Side chains at the interface of a minibinder and a CBS domain protein

A phenylalanine on a helix near the end of the target's chain lies among the starting binder's hydrophobic side chains. Valines follow it, and histidines and charged residues lie elsewhere in the site. The target is a CBS domain-containing protein from Pseudoalteromonas, possibly just one domain of it, and the binder has 64 residues in three helices. Every structure and binding effect here comes from computation, not measurement.

Target sequence: MTDFKTLRTHYVTSASQFTAPQVVPEALNTNSNAMTLLQDFTAQAPVRILANTPLNAARKLASATPTNALLVVDEQNNVLGVTSSVELQSARVTTQAAQMGINPSELLVHDMMRSLHTLPCISMLAARNTTLGNVLSTMEHRGSFYLLVTDKEQVTGVFCARAIARKLGIALDITPVAQSFQEVVASVEHPH

Starting binder: MSDEVIRTFLEIMRELYEILRAPYSERMRRLRELIKKYGFKNRADFMRKGTAANAEYHRRRRAQ

Predicted complex (target, then binder):
């Protein structure tokens, strides 16, 4: 950072107008092909993070990364789950720490990730032949903010519900699936 | 807690997710069948041992 100069700046002293483009391209919608918003690992390698990474370090990495979802891996690069900057900064941090009886500063990525066995998957072939609306509907039905895409038994991409909803300008209705033994049993015994 | 107990716990978790995906009308019956299948005395026994196994599983992962 020492090789850069700061620019001369000014401040707006009164209300100012803003500008907008003269021509607005057609926006994506729920009928658009799902591939338009797939985080495709065959085109760009996934951002990976070790499961034992402290939460604060993970937040810094995630906020500096242009992707919506990060793959959580072990030291052998086995996929353990998925997380995102939004989830690492969410109110769930406080809830998770309380359930574990630890300070939020002691959390690891593993404690916040959505575990692989709770993540629904579709094939890359299915992804090519469906819409963003169907992808969102699937994630809402399965209670997952992520939908994995697989090919030849490898994870080749991910849909992130929040990223898609933001891009489409729509609201999500996802109640995430339980992640712990106690939560799963409670969910089995009690609807919602 | 032995590696076998942890492997059994993970198998139980997989089955619990299968139950959760089933229609609500079947869930309590399937939960009771699961409890019997793995030899737990009752729900209280199941919860106590499952909670302990869950804690041990996460303890091992944090120690890595």
């Amino acid at each position: 950072m020492t090789d850069f100069k700061t620019l001369r700046t000014h401040y707006v002293t009164s209300a100012s107008q803003f500008t907008a483009p003269q021509v607005v391209p057609e926006a994506l919608n729920t009928n658009s092909n799902a591939m338009t918003l797939l985080q495709d690992f065959t085109a760009q390698a996934p951002v990976r993070i070790l499961a034992n990474t402290p939460l604060n370090a993970a937040r810094k990495l995630a906020s500096a990364t242009p992707t919506n979802a990060l793959l959580v891996v072990d030291e052998q690069n086995n996929v353990l789950g998925v997380t995102s900057s939004v989830e690492l900064q969410s109110a769930r941090v406080t809830t998770q720490a309380a359930q574990m009886g630890i300070n939020p500063s002691e959390l690891l990525v593993h404690d916040m990730m959505r575990s692989l066995h709770t993540l629904p998957c579709i094939s890359m072939l299915a992804a090519r032949n469906t819409t963003l609306g169907n992808v969102l509907s699937t994630m809402e039905h399965r209670g997952s903010f992520y939908l994995l895409v697989t090919d030849k038994e490898q994870v080749t991409g991910v849909f992130c519900a929040r990223a898609i909803a933001r891009k489409l300008g729509i609201a999500l209705d996802i109640t995430p699936v339980a992640q712990s033994f106690q939560e799963v049993v409670a969910s089995v015994e009690h609807p919602h | 807690m032995s590696d076998e107990v942890i492997r059994t716990f993970l198998e139980i978790m997989r089955e619990l997710y299968e139950i959760l995906r089933a229609p609500y009308s079947e869930r309590m019956r399937r939960l009771r069948e699961l409890i019997k299948k793995y030899g737990f005395k009752n729900r209280a026994d199941f919860m106590r041992k499952g909670t302990a196994a869950n804690a041990e599983y996460h303890r091992r992962r944090r120690a890595q």

Each design makes one edit to the incumbent, the best binder so far. Edited residues always belong to the binder.

Problem: Is Arg62 to Met, in helix 3, a predicted upgrade over the starting binder?

Solution: No, it is a sideways move, and the incumbent stays. Arg62 forms a salt bridge with target Asp111, hydrogen-bonds to the Glu106 backbone and rests against Leu108. Met keeps no steady contact, while binder Thr51 gains one with target Gln182. The arginine's links appear dispensable here.

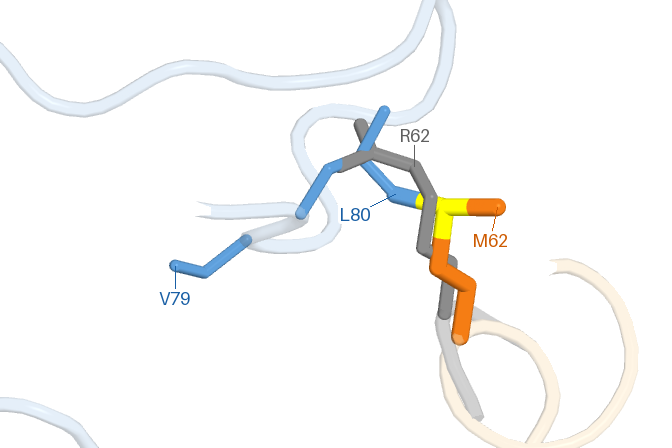
Arg62 (gray) to Met (orange) with target Val79 and Leu80 (blue), the old binder laid onto the new pose. Here and below, any dashes link polar atoms that lie close in one sampled model; the description keeps to bonds found in a majority of the models.

Problem: Is Gly50 to Tyr, in helix 3, predicted to hurt binding?

Solution: Yes, predicted binding suffers badly. Gly50 only grazes target Phe181, and with Tyr the binder cannot be placed reliably. A large, rigid ring probably finds no room there.

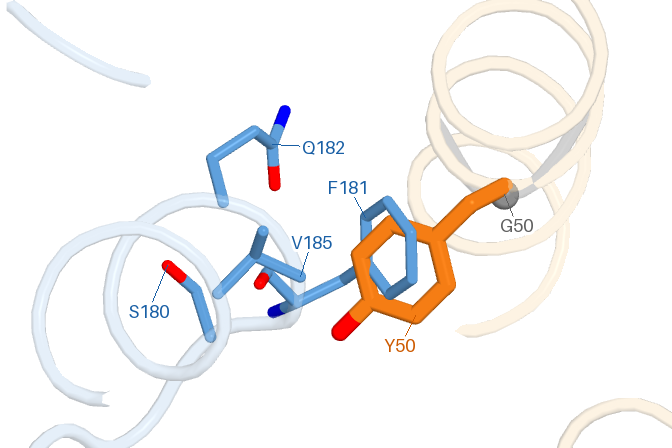
Gly50 to Tyr, laid onto the earlier pose, with target Ser180, Phe181, Gln182 and Val185.

Problem: Is Leu16 to Val, in helix 1, predicted to bind better, worse or the same?

Solution: Worse. Leu16 nestles against target Phe181, Val184 and Val185, whereas the variant's pose is uncertain. Valine is also hydrophobic, but it is shorter and less suited to helices, so it may fill this patch poorly.

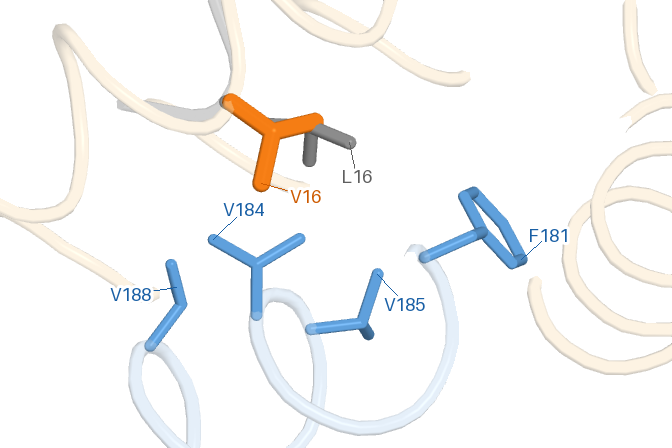
Leu16 to Val with target Phe181, Val184, Val185 and Val188.

Problem: Can Leu31 to Gln, in helix 2, be made without a predicted loss of binding?

Solution: Yes, binding is expected to hold steady, though the edit is not kept. Leu31 lies against target Val188 and Glu189. Gln still meets the valine and hydrogen-bonds to the glutamate, perhaps offsetting the contacts that binder Leu16 and Tyr17 lose with target Val185 and Ala178.

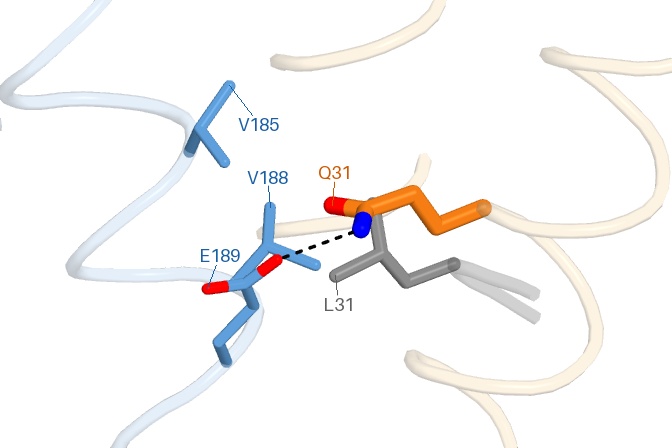
Leu31 to Gln with target Val185, Val188 and Glu189.

Problem: Would you expect Leu16 to Lys to loosen the binder's hold?

Solution: Yes, the modelled hold loosens sharply, and no dependable pose emerges. Lysine would bring a charge to the spot where leucine meets target Phe181, Val184 and Val185. Burying it without a partner is probably costly.

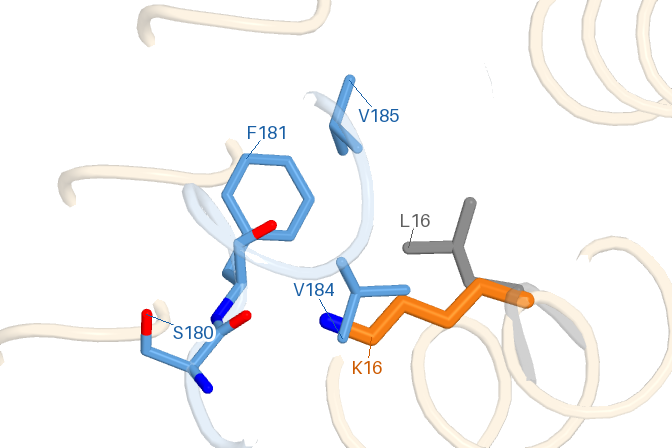
Leu16 to Lys, laid onto the earlier pose, with target Ser180, Phe181, Val184 and Val185.

Problem: Does Ala53 to Pro, in helix 3, make the computed association less stable?

Solution: No, computed stability is about the same, and the incumbent stays. Ala53 has no lasting contact, while Pro reaches target His117 in a shifted pose. Helix 1 trades contacts: binder Ile6, Ile12 and Met13 gain some, and Leu16 and Tyr17 lose some. The changes seem to cancel.

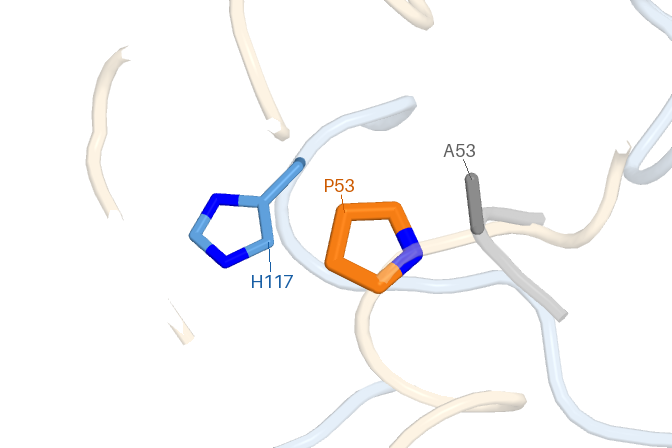
Ala53 to Pro with target His117, the old binder laid onto the new pose.

Problem: Is Gln64 to Val, at the binder's tail, a predicted upgrade?

Solution: No, it is a sideways move and is set aside. Either side chain merely brushes target Asn52, so its chemistry probably matters little.

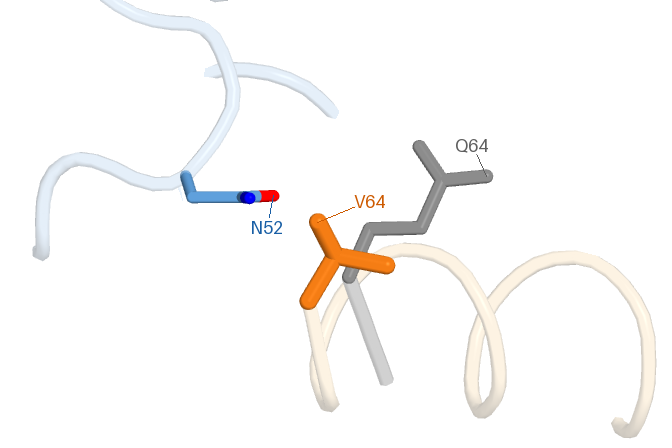
Gln64 to Val with target Asn52.

Problem: Is Leu16 to His predicted to hurt binding?

Solution: Yes, predicted binding suffers greatly, and the pose is unresolved. A flat, polar ring seems a poor substitute for leucine against target Phe181 and the nearby valines. Together with Val and Lys, this suggests that both shape and hydrophobicity count here.

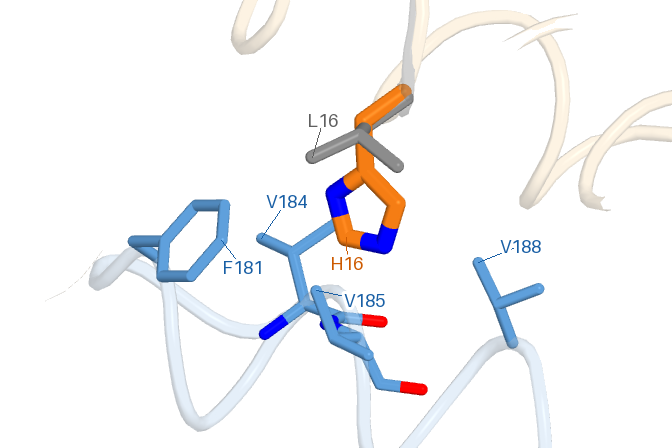
Leu16 to His, laid onto the earlier pose, with target Phe181, Val184, Val185 and Val188.

Problem: Is Arg21 to Gln, in helix 1, predicted to bind better, worse or the same?

Solution: Far better, and this design becomes the incumbent. Arg21 puts a positive charge close to target Arg142. Neutral Gln lies against that arginine and hydrogen-bonds to it, so relief of repulsion is the likely benefit. Binder Leu10 and Met13 also gain contact with target His117, and binder Met47 with target Gln182, although binder Tyr17 loses its packing against target Ala178.

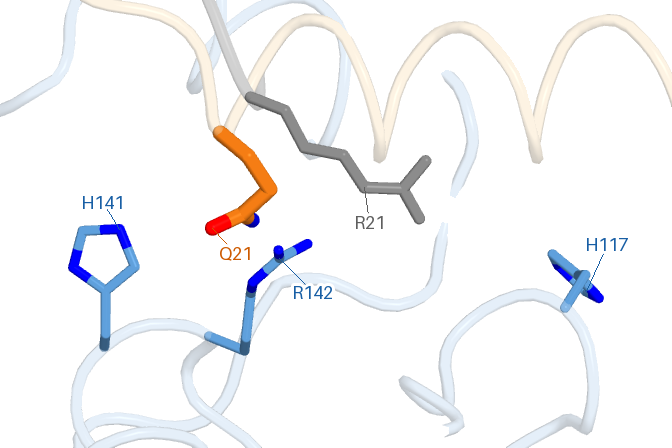
Arg21 to Gln with target His117, His141 and Arg142.

Problem: Can Tyr57 to His, in helix 3, be made without a predicted loss of binding?

Solution: No, binding is expected to drop. Tyr57 lightly touches target His117, while the smaller His has no steady partner, and binder Leu10 loses His117 too. The tyrosine may support the packing around it.

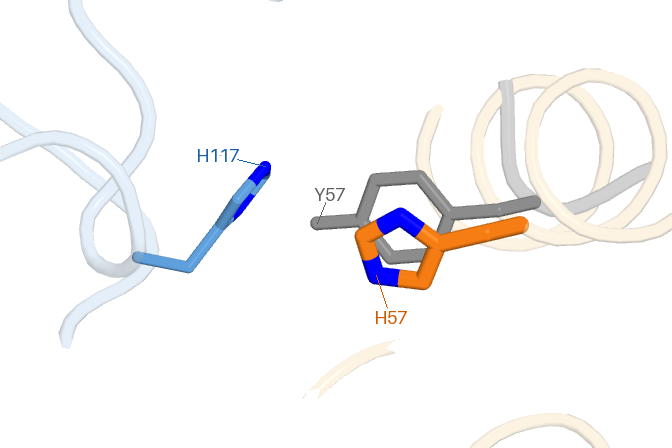
Tyr57 to His with target His117.

Problem: Would you expect Gln21 to Leu to loosen the hold?

Solution: No, the modelled hold is about unchanged, so Gln stays. Leu gives up the hydrogen bond to target Arg142 but rests against it and His141. Binder Glu18 gains a salt bridge to Arg142, while binder Tyr17 loses target His117. That particular hydrogen bond seems optional.

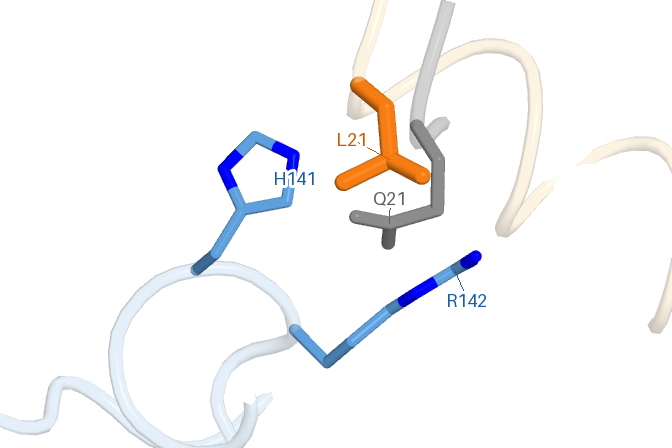
Gln21 to Leu with target His141 and Arg142.

Problem: Does Gln21 to Lys make the computed association less stable?

Solution: Yes, it is computed to be much less stable. Lys loses glutamine's hold on target Arg142, and the contacts that binder Leu10, Met13 and Met47 gained with Gln21 disappear. Both positive residues fare poorly here and both neutral ones well, which points to charge repulsion.

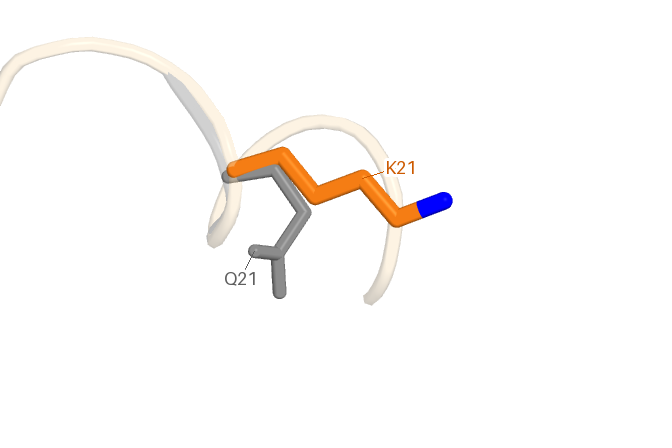
Gln21 to Lys, the old binder laid onto the new pose, with no target residue drawn.

Problem: Is His58 to Glu, in helix 3, a predicted upgrade?

Solution: Yes, it is an upgrade, and it joins Gln21 in the incumbent. His58 simply leans on target His110, whereas Glu hydrogen-bonds to it. A carboxylate plausibly suits a histidine that can donate a hydrogen bond or carry a positive charge. Binder Arg61 also gains a hydrogen bond to target Ser115, while binder Gln21 loses its bond to target Arg142.

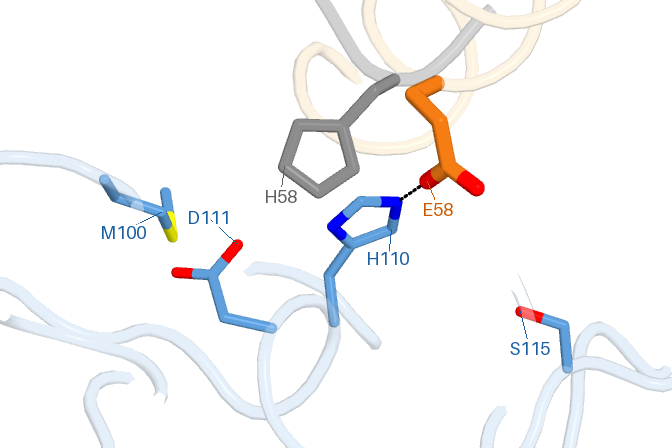
His58 to Glu with target Met100, His110, Asp111 and Ser115.

Problem: Is Asn54 to Ile, in helix 3, predicted to hurt binding?

Solution: Yes, predicted binding suffers heavily. Asn54 both touches target Phe181 and hydrogen-bonds to its backbone. Ile keeps the touch but cannot make the bond, which may be what positions this helix. Binder Thr51 also loses its hydrogen bond to target Gln182, and binder Phe46 parts from target Val185.

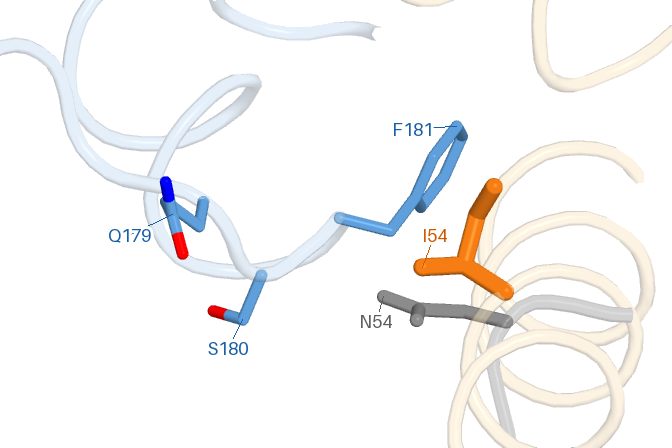
Asn54 to Ile with target Gln179, Ser180 and Phe181.

Problem: Is Arg61 to Asn, in helix 3, predicted to bind better, worse or the same?

Solution: Better, so the incumbent now carries Asn61 too. Arg61 lies against target His110 and hydrogen-bonds to Ser115, whereas Asn only skims Ala51, Leu80 and His110. Binder Glu58, however, gains a backbone hydrogen bond with target His110. A smaller side chain may let the helix settle more snugly.

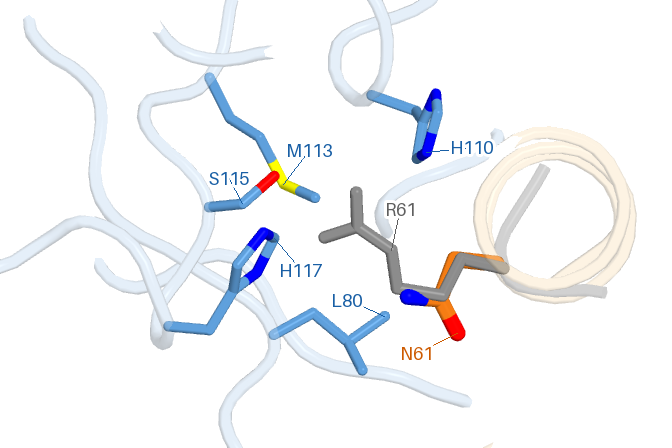
Arg61 to Asn with target Leu80, His110, Met113, Ser115 and His117.

Problem: Can Gly50 to Gln be made without a predicted loss of binding?

Solution: Yes, binding is expected to hold steady, and Gly stays. Gln meets target Phe181 more fully, perhaps flexing where Tyr cannot. Binder Tyr24 and Ala63 gain hydrogen bonds, but binder Leu16 and Phe46 lose target Val185, and binder Tyr57 loses target His117.

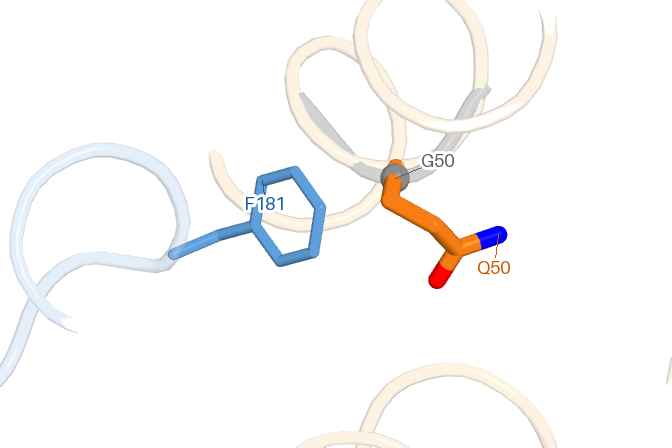
Gly50 to Gln with target Phe181.

Problem: Would you expect Asn61 to Tyr to loosen the hold?

Solution: Yes, the modelled hold loosens greatly. Tyr presses on target Leu80 and His110, which Asn hardly reaches. Yet binder Glu58 loses its backbone hydrogen bond with His110, and binder Arg62 and Gln64 lose contact with target His110 and Asp74, respectively. As with Arg, bulk here seems to displace useful neighbours.

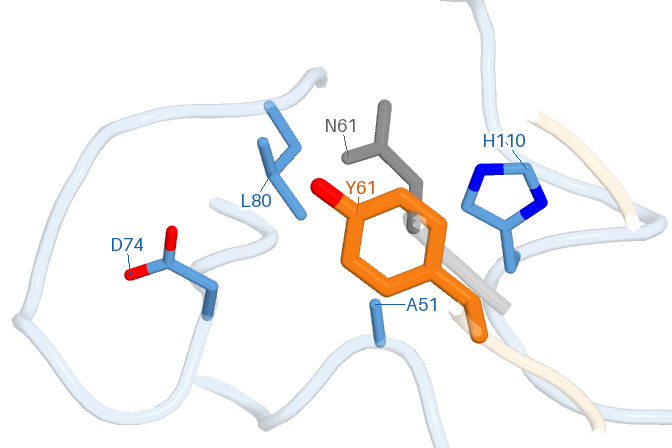
Asn61 to Tyr with target Ala51, Asp74, Leu80 and His110.

Problem: Does Glu58 to Asp make the computed association less stable?

Solution: No, computed stability is about the same, and Glu stays. The shorter Asp loses the side-chain hydrogen bond to target His110 but keeps the backbone bond and the packing, while binder Ala63 gains a backbone hydrogen bond with target Asn52. The shared negative charge may matter more than the side-chain bond.

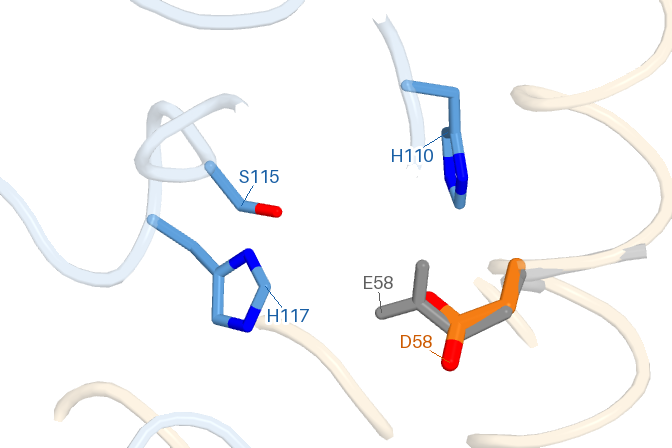
Glu58 to Asp with target His110, Ser115 and His117.

The best design overall carries Arg21 to Gln, His58 to Glu and Arg61 to Asn. It is predicted to bind far better than the starting binder, with a confidently modelled interface.

Final binder: MSDEVIRTFLEIMRELYEILQAPYSERMRRLRELIKKYGFKNRADFMRKGTAANAEYERRNRAQ

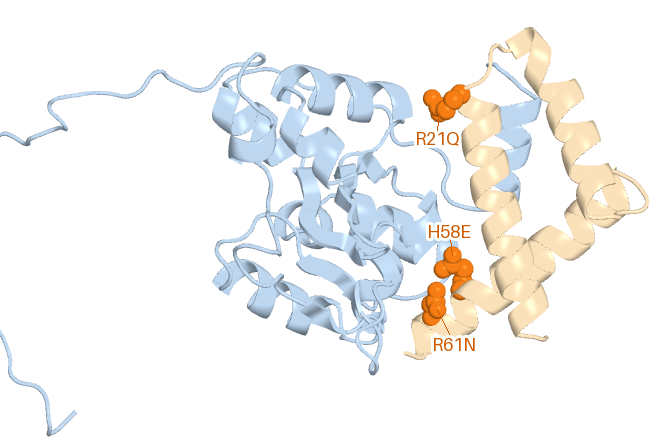
The final complex, with the target pale blue, the binder pale orange and the side chains that differ from the start as orange spheres.

The predictions favor a hydrophobic surface over target Phe181, Val184, Val185 and Val188. Binder Leu16 is central to it, and Val, Lys and His all do worse there. Binder Phe9, Met13, Tyr17, Ile19, Leu20, Phe46 and Met47 extend that surface, though no edit tests them. Alongside it, the predictions favor Asn54, which can bond to the target's Phe181 backbone, and Tyr57 beside target His117.

In the polar parts of the site, they favor a neutral residue such as Gln or Leu at binder position 21, facing target Arg142. Near target His110, they favor an acidic residue at binder position 58 and the small Asn at 61. Binder positions 31, 53, 62 and 64 tolerate the edits tried. The changes to avoid are a positive charge at 21, a bulky aromatic ring at 50 or 61, and a side chain at 54 that cannot hydrogen-bond.